# Mutational analysis of a minibinder against a Microbulbifer tetratricopeptide repeat-containing protein

The target was a tetratricopeptide repeat-containing protein from Microbulbifer.

Target sequence: MTNPIIARLRAQLDQGRDSPLLRFGLGSALFNEKAYGEAAEHLQLCVEQMPDHSAAWKLLGRSQLALGDYDRARKAFTSGLEVARMKGDKQVEREIEVFLRKADKLAGN

Starting binder sequence: SVREAIEAILDIIALYLLIKGAYESYMKGKNIKPENRKRAEREFREAQKFLKEDIKEGIKKLKEAIKRQ

This is the structural model for those sequences.
Amino acid sequence: MTNPIIARLRAQLDQGRDSPLLRFGLGSALFNEKAYGEAAEHLQLCVEQMPDHSAAWKLLGRSQLALGDYDRARKAFTSGLEVARMKGDKQVEREIEVFLRKADKLAGN
Amino acid sequence: SVREAIEAILDIIALYLLIKGAYESYMKGKNIKPENRKRAEREFREAQKFLKEDIKEGIKKLKEAIKRQ
């Protein structure tokens, strides 16, 4: 069964209604469906357009962690941590610190 | 069908709520640069505009489906 929200988000992008908010929404929906590769693709495009989107960096890193790409996950978490701190988003900051430690451990140091 | 038209409208509402949540997630910081805040506000307004257009189209299709029954 196709997720109707994912289908509608893709249709909006196909119509040229591309925005970081739509990319984040699509990446988030794909992440929840465990489609981590596609989630990472849209979240990467999101952070390229909105580099201060701390939640998007977090979810990008989580997607890459789930794929076993620990180097990319650590890079995304580090970028997200920097912008969460600058932006004053303490909840995302604390969450990323936890995920970054997890990614470091899984990478075998 | 009438059911299909109603489901399409409900899906658009669900999409709106997801985009609204994405917007609110971005806007949580205290130190968002003014130009980035204005960009995010503009993007959310644009998303609201096209979703309003989609709702109008969905309502039109619902009226047509009711007429055919």

All structures and binding effects described here were computed, not measured.

## Round 1: R39->L + F44->K

Within the binder, R39->L + F44->K decreased the predicted affinity for the target. R39, in the binder's second helix, had formed a hydrogen bond to the backbone of target Q49, whereas leucine, which has no side-chain donor, made no lasting contact. Position 44 only grazed target L21 as either residue. The lost bond was thus the more visible cost, and the starting design remained the current lead.

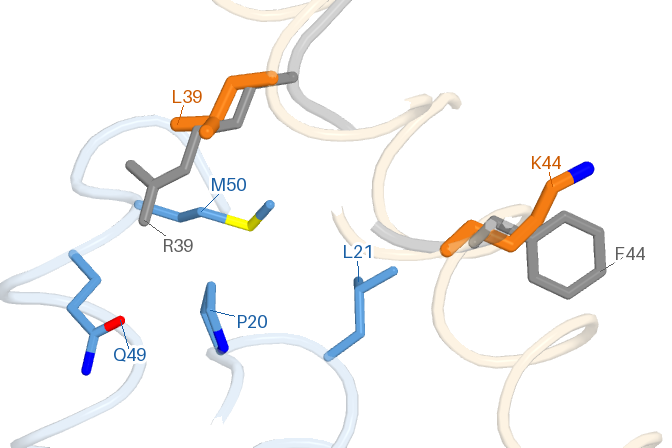
R39->L + F44->K near target P20, L21, Q49 and M50, with old side chains in gray, new ones in orange and target residues in blue. Here and below, any dashes link polar atoms that lie close in one sampled model; the text goes by what most predictions agree on, which may be fewer bonds.

## Round 2: A8->W + A14->H + N36->I

A8->W + A14->H + N36->I amounted to a downgrade in predicted binding. In the first helix, W8 lay against target R8 in place of a backbone hydrogen bond, and H14 met target I5 as alanine had. In the second, I36 still touched target D52 but lacked asparagine's hydrogen bond to it, and binder Y26 lost its own bond to D52. Depriving this carboxylate of two partners may have been costly.

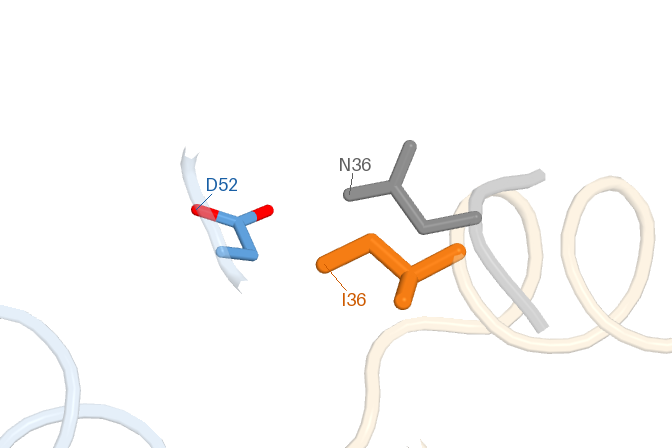
N36->I beside target D52.

## Round 3: S25->D + G29->Y

Introducing S25->D + G29->Y sharply lowered the predicted affinity, leaving no reliable model of the complex. Binder S25 had sat at the edge of target F24, A55 and D89, and G29, in the loop after the first helix, near target K87 and G88. Charge repulsion from D89 or crowding by tyrosine could have been responsible, but there were no new contacts to inspect.

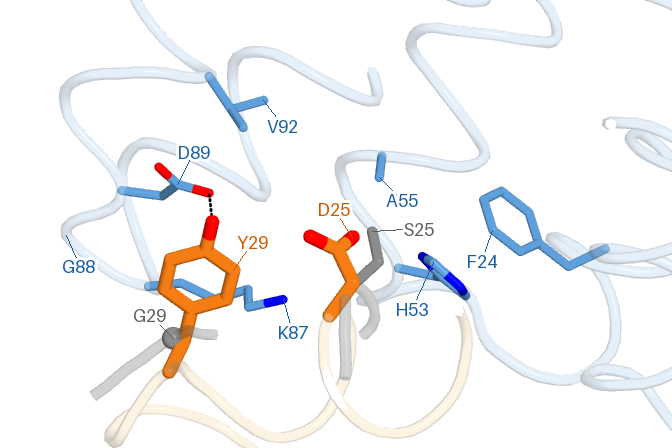
S25->D + G29->Y among target F24, A55, K87, G88 and D89.

## Round 4: I12->Q + N31->E + A40->L

According to the model, I12->Q + N31->E + A40->L likely diminished binding. The binder shifted, with Q12 meeting target I5 instead of R8. Its loop residue N31 had held target K87 through side-chain contact and a bond between backbones, and E31 kept neither. Binder Y26 also lost its bond to target D52. New contacts, including L40 against target M50, apparently did not compensate.

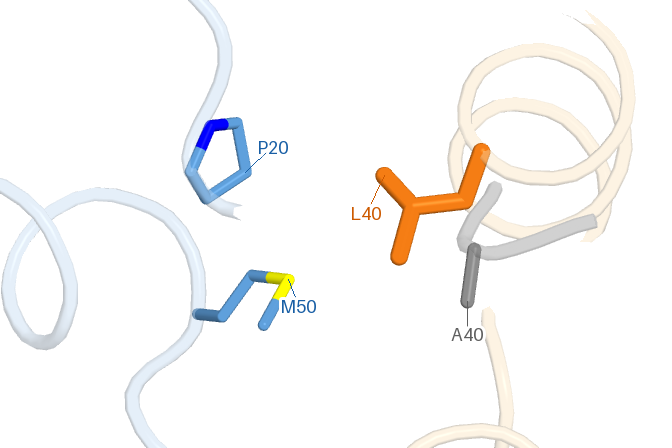
A40->L beside target P20 and M50.

## Round 5: I12->E + Y26->D + N36->A

The I12->E + Y26->D + N36->A change decreased the binder's predicted affinity, even though E12, D26 and R39 gained salt bridges to target R8, K87 and D52, respectively. Binder Y26 had spanned target M50, D52 and H53, but the short aspartate reached only H53 of these, and neither D26 nor A36 hydrogen-bonded to D52. Exposed ion pairs seemed a poor substitute for that fitted arrangement.

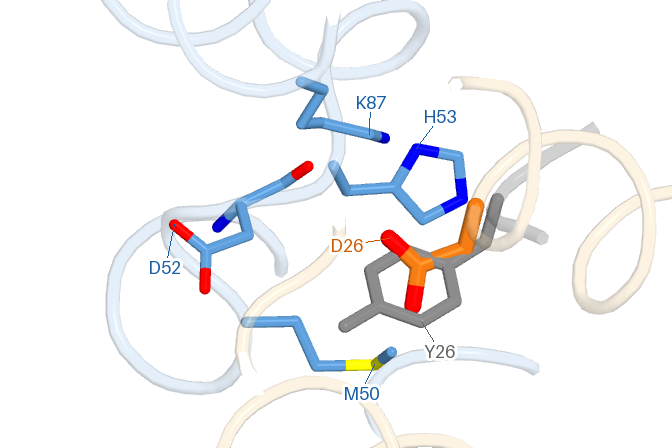
Y26->D among target M50, D52, H53 and K87.

## Round 6: S25->L + I32->D

S25->L + I32->D was a large downgrade in predicted binding, and the binder could not be placed with confidence. Leucine added bulk where serine had skirted target F24 and A55, while aspartate replaced a hydrophobic loop residue that had rested on target K87. Either could have been disruptive, although the recurrence of position 25 suggested limited room there.

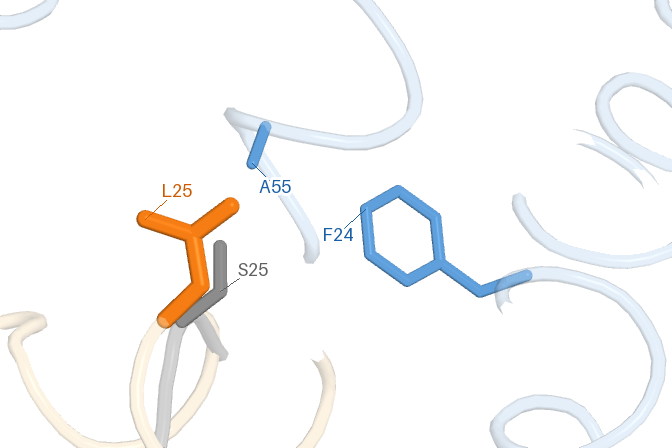
S25->L beside target F24 and A55.

## Round 7: A22->I + S25->R

Introducing A22->I + S25->R into the first helix lowered the predicted affinity. I22 contacted target F24 as alanine had, and R25 found no stable partner. Binder Y26 and N31 both lost hydrogen bonds to target K87 that involved the backbone, perhaps because the larger side chains held this end of the helix away from the target.

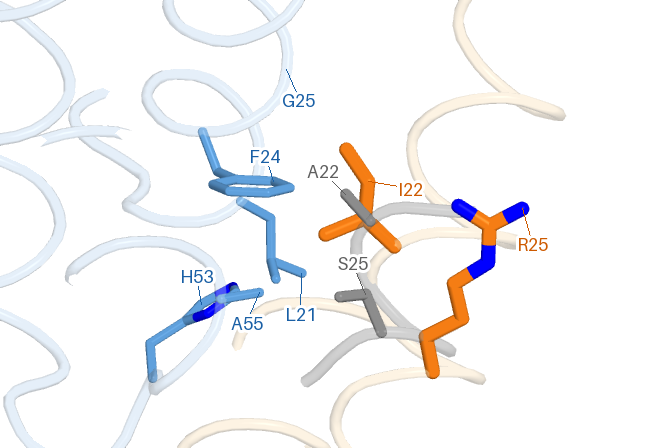
A22->I + S25->R near target L21, F24, G25, H53 and A55.

## Round 8: A8->I + I12->T

In the model, A8->I + I12->T likely had no appreciable effect on binding. Contacts with target R8 were redistributed: binder position 8 lost its backbone hydrogen bond and D11 its packing, while T12 exchanged packing for a hydrogen bond and D54 gained a salt bridge. The flexible arginine appeared to accept several arrangements, and the starting design stayed the current lead.

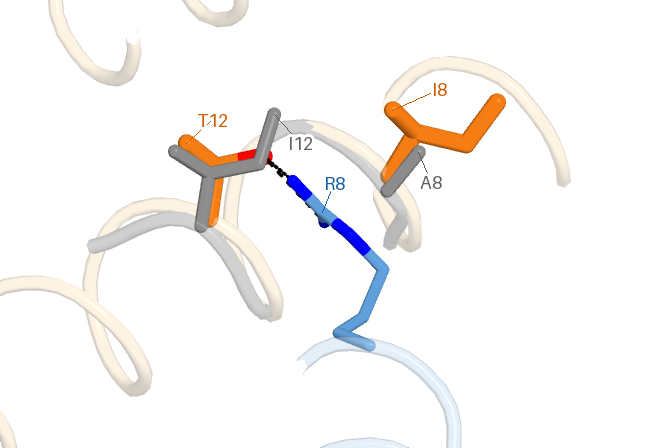
A8->I + I12->T around target R8.

## Round 9: E43->L + F50->N

Within the second helix, E43->L + F50->N greatly increased the predicted affinity. Binder E43 had made only marginal contact with target S19, P20, L21 and M50, whereas leucine settled against P20 and L21. This largely nonpolar patch plausibly suited a hydrocarbon better than a carboxylate, which is costly to strip of water.

Binder N50 kept phenylalanine's contact with target R17 but gave up Q12 and L22, and binder L18 gained contact with target L9. Neither mutation was tested alone, and both were carried forward in what became the current lead.

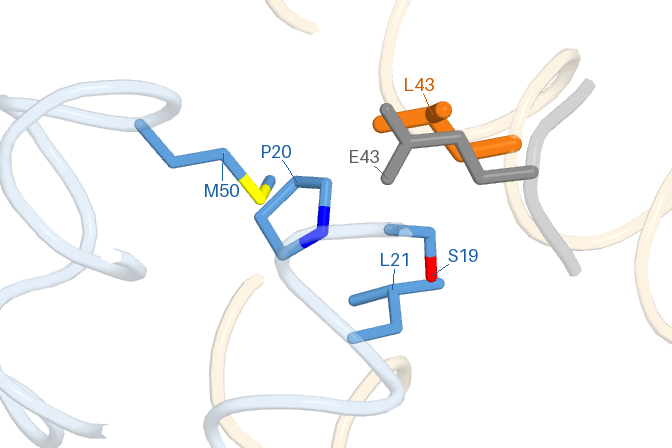
E43->L facing target S19, P20, L21 and M50.

## Round 10: A14->M + L15->F + A40->F

A14->M + L15->F + A40->F represented a severe downgrade in predicted binding, with no dependable bound structure. In the current lead, binder L15 fitted against target I5, L9 and Q12, while A14 brushed target I5 and A40 brushed target L21 and M50. All three side chains grew, so overfilling of the interface was a reasonable but unconfirmed explanation.

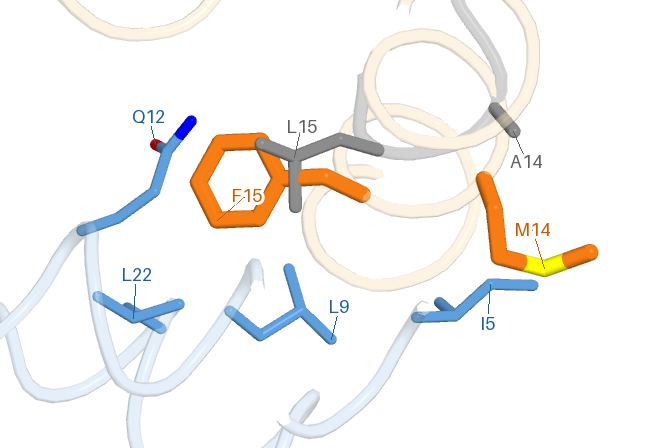
A14->M + L15->F near target I5, L9, Q12 and L22.

## Round 11: A22->T + E53->G

Introducing A22->T + E53->G lowered the predicted affinity. Binder A22 had touched target L21 and F24, but threonine retained only F24, and G53 lost glutamate's faint contact with target R17. These small changes explained little, although a branched residue may again have fitted poorly at position 22, and glycine may have destabilized the second helix.

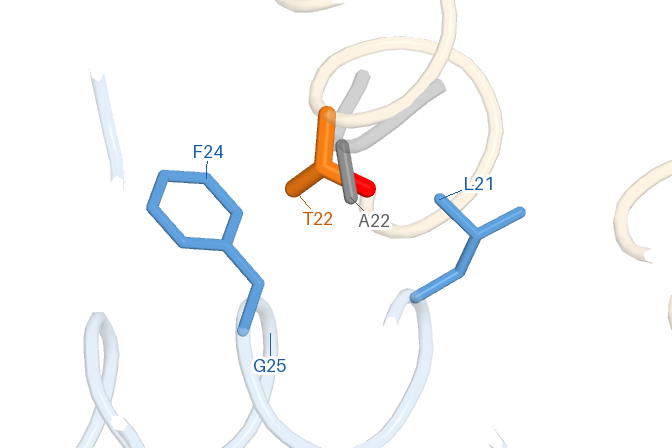
A22->T beside target L21, F24 and G25.

## Round 12: G29->A + I32->T + N36->L

The model indicated that G29->A + I32->T + N36->L likely diminished binding by a wide margin. In the binder's loop, A29 gained packing on target K87 and T32 traded its packing there for a hydrogen bond. However, L36 could not reproduce asparagine's bond to target D52, Y26 lost its bond to K87, and binder L15 and L18 left target I5 and L9, respectively. The scattered losses suggested that the whole first helix had been disturbed.

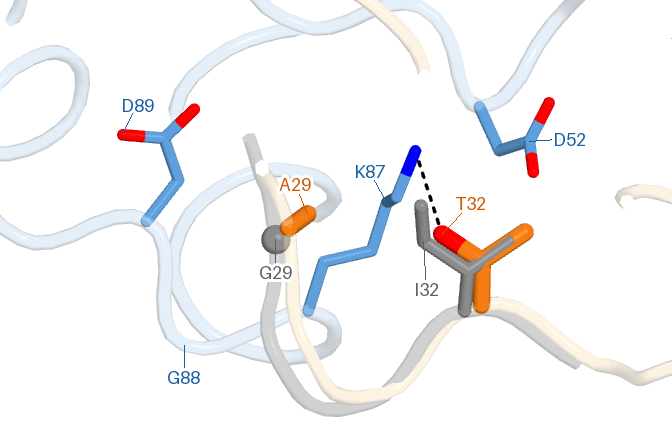
G29->A + I32->T near target D52, K87, G88 and D89.

## Round 13: A14->L + Y26->L

The A14->L + Y26->L change decreased the predicted affinity. Binder L14 made fuller contact with target I5, and L26 still covered target M50, D52 and H53, but had no hydroxyl to bond with D52. Binder L18 and I32 also lost contacts. Together with round 5, this suggested that tyrosine was useful for combining reach with a hydrogen-bond donor.

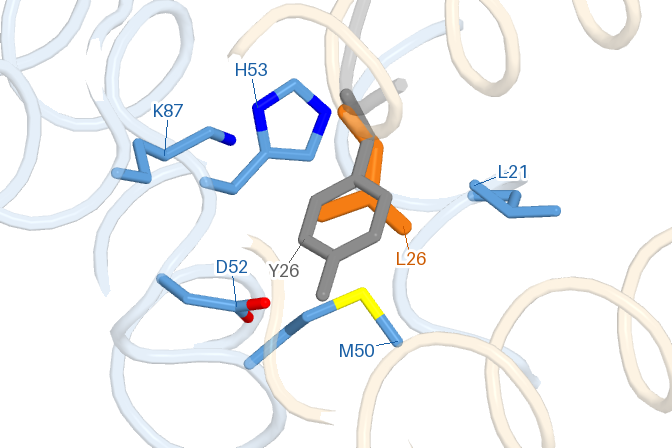
Y26->L among target L21, M50, D52, H53 and K87.

## Round 14: I19->L + D54->I

I19->L + D54->I was a downgrade for predicted binding. Binder L19 engaged target L22 more closely than isoleucine had, but L15 lost target I5 and Q12. In the second helix, D54 had provided a hydrogen bond to target Q12 and a salt bridge to target R17. Nonpolar I54 could make neither, which probably contributed to the decline.

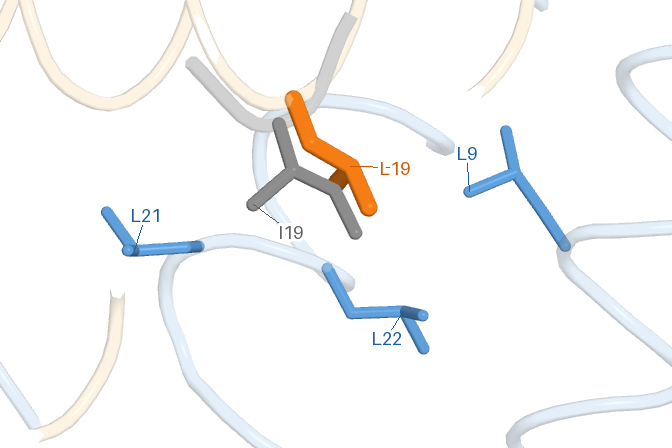
I19->L beside target L9, L21 and L22.

## Round 15: N50->E + D54->E

Introducing N50->E + D54->E lowered the predicted affinity despite adding negative charge near target R17. Binder E54 preserved the salt bridge but not the bond to target Q12, E50 largely withdrew from R17, and binder L18 lost target L9 and G25. The geometry of the shorter side chains may have mattered more than net charge.

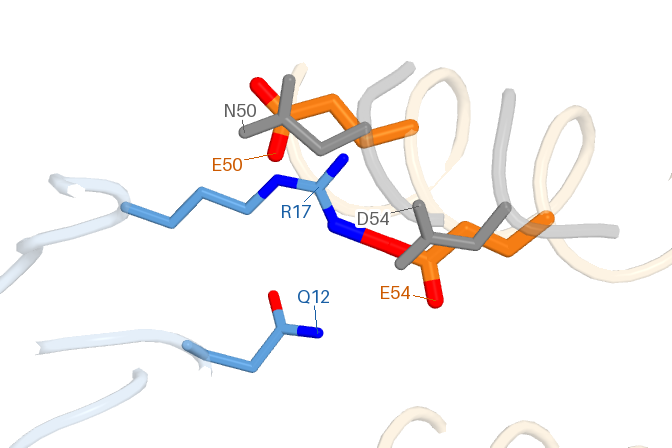
N50->E + D54->E facing target Q12 and R17.

## Round 16: I19->T + A22->G

By the model's estimate, I19->T + A22->G likely enhanced binding. Binder T19 rested on target L21, which isoleucine had only skimmed. G22 gave up alanine's contacts with target L21 and F24 but formed a backbone hydrogen bond to target H53. Binder L15 and L18 both gained contact with target L22, while leaving I5 and L9, respectively.

Smaller side chains may have let the first helix settle closer, consistent with the declines that accompanied isoleucine and threonine at position 22. Both mutations joined the current lead.

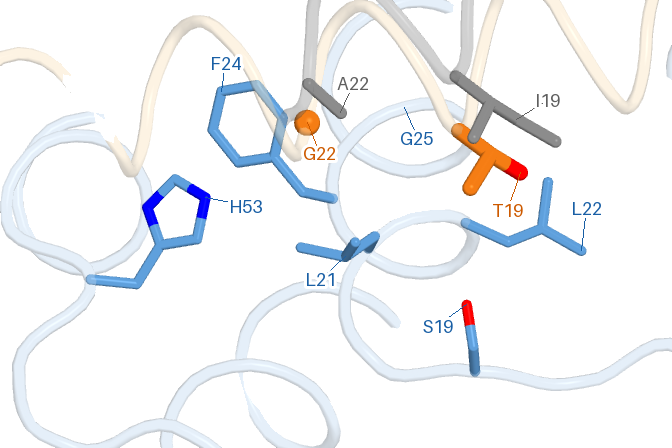
I19->T + A22->G near target L21, L22, F24, G25 and H53.

## Round 17: L15->G + L18->A + G21->F

Within the first helix, L15->G + L18->A + G21->F increased the predicted affinity. Binder L15 had contacted target L9, Q12, R17 and L22, and glycine kept only traces of this. A18 met target L9, whereas leucine had met L22, G25 and L26. Binder F21 laid an aromatic ring against target F24, which glycine had scarcely reached.

Binder E7 also gained a salt bridge and a backbone hydrogen bond to target R8, and binder L10 packed on the same arginine. Removing bulk may have reseated the helix, although the three contributions could not be separated. All three mutations were retained.

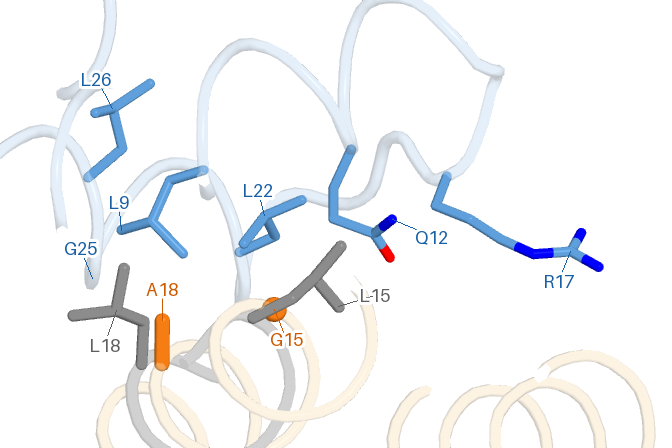
L15->G + L18->A near target L9, Q12, R17, L22, G25 and L26.

## The best design and what the predictions favor

The best design combined the mutations of rounds 9, 16 and 17. It had a confidently modelled interface and far stronger predicted binding than the starting design.

Final binder sequence: SVREAIEAILDIIAGYLATKFGYESYMKGKNIKPENRKRAERLFREAQKNLKEDIKEGIKKLKEAIKRQ

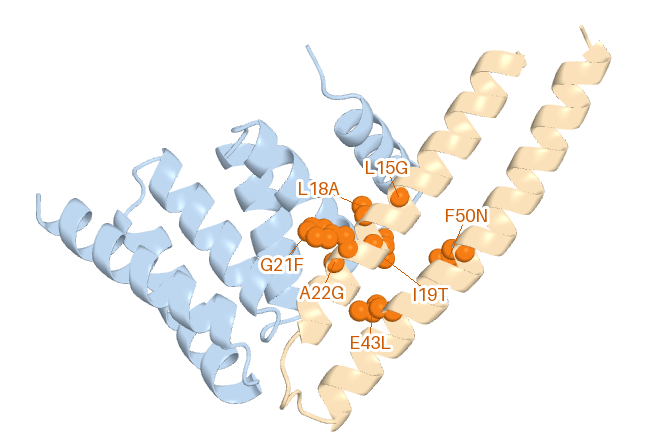
The final complex, with the target in pale blue, the binder in pale orange and side chains that differ from the start as orange spheres.

Because mutations were always made in groups, preferences at single positions remain inferences. The predictions favored a first helix with small residues at binder positions 15, 18, 19, 22 and 25, an aromatic residue at 21 against target F24, and acidic residues at 7 and 11 beside target R8. In the second helix, they favored leucine at 43 on target P20, L21 and M50, with asparagine at 50 and aspartate at 54 facing target R17.

They also favored preserving the polar contacts: binder Y26 and N36 bonded to target D52, binder R39 to the backbone of target Q49, and the binder's K30 and N31 backbone to target K87, supported by hydrophobic I32. Designs fared worse when they enlarged binder positions 14, 15, 22, 25, 29 or 40, placed nonpolar residues at 36, 39 or 54, or gave up Y26, even in exchange for new salt bridges.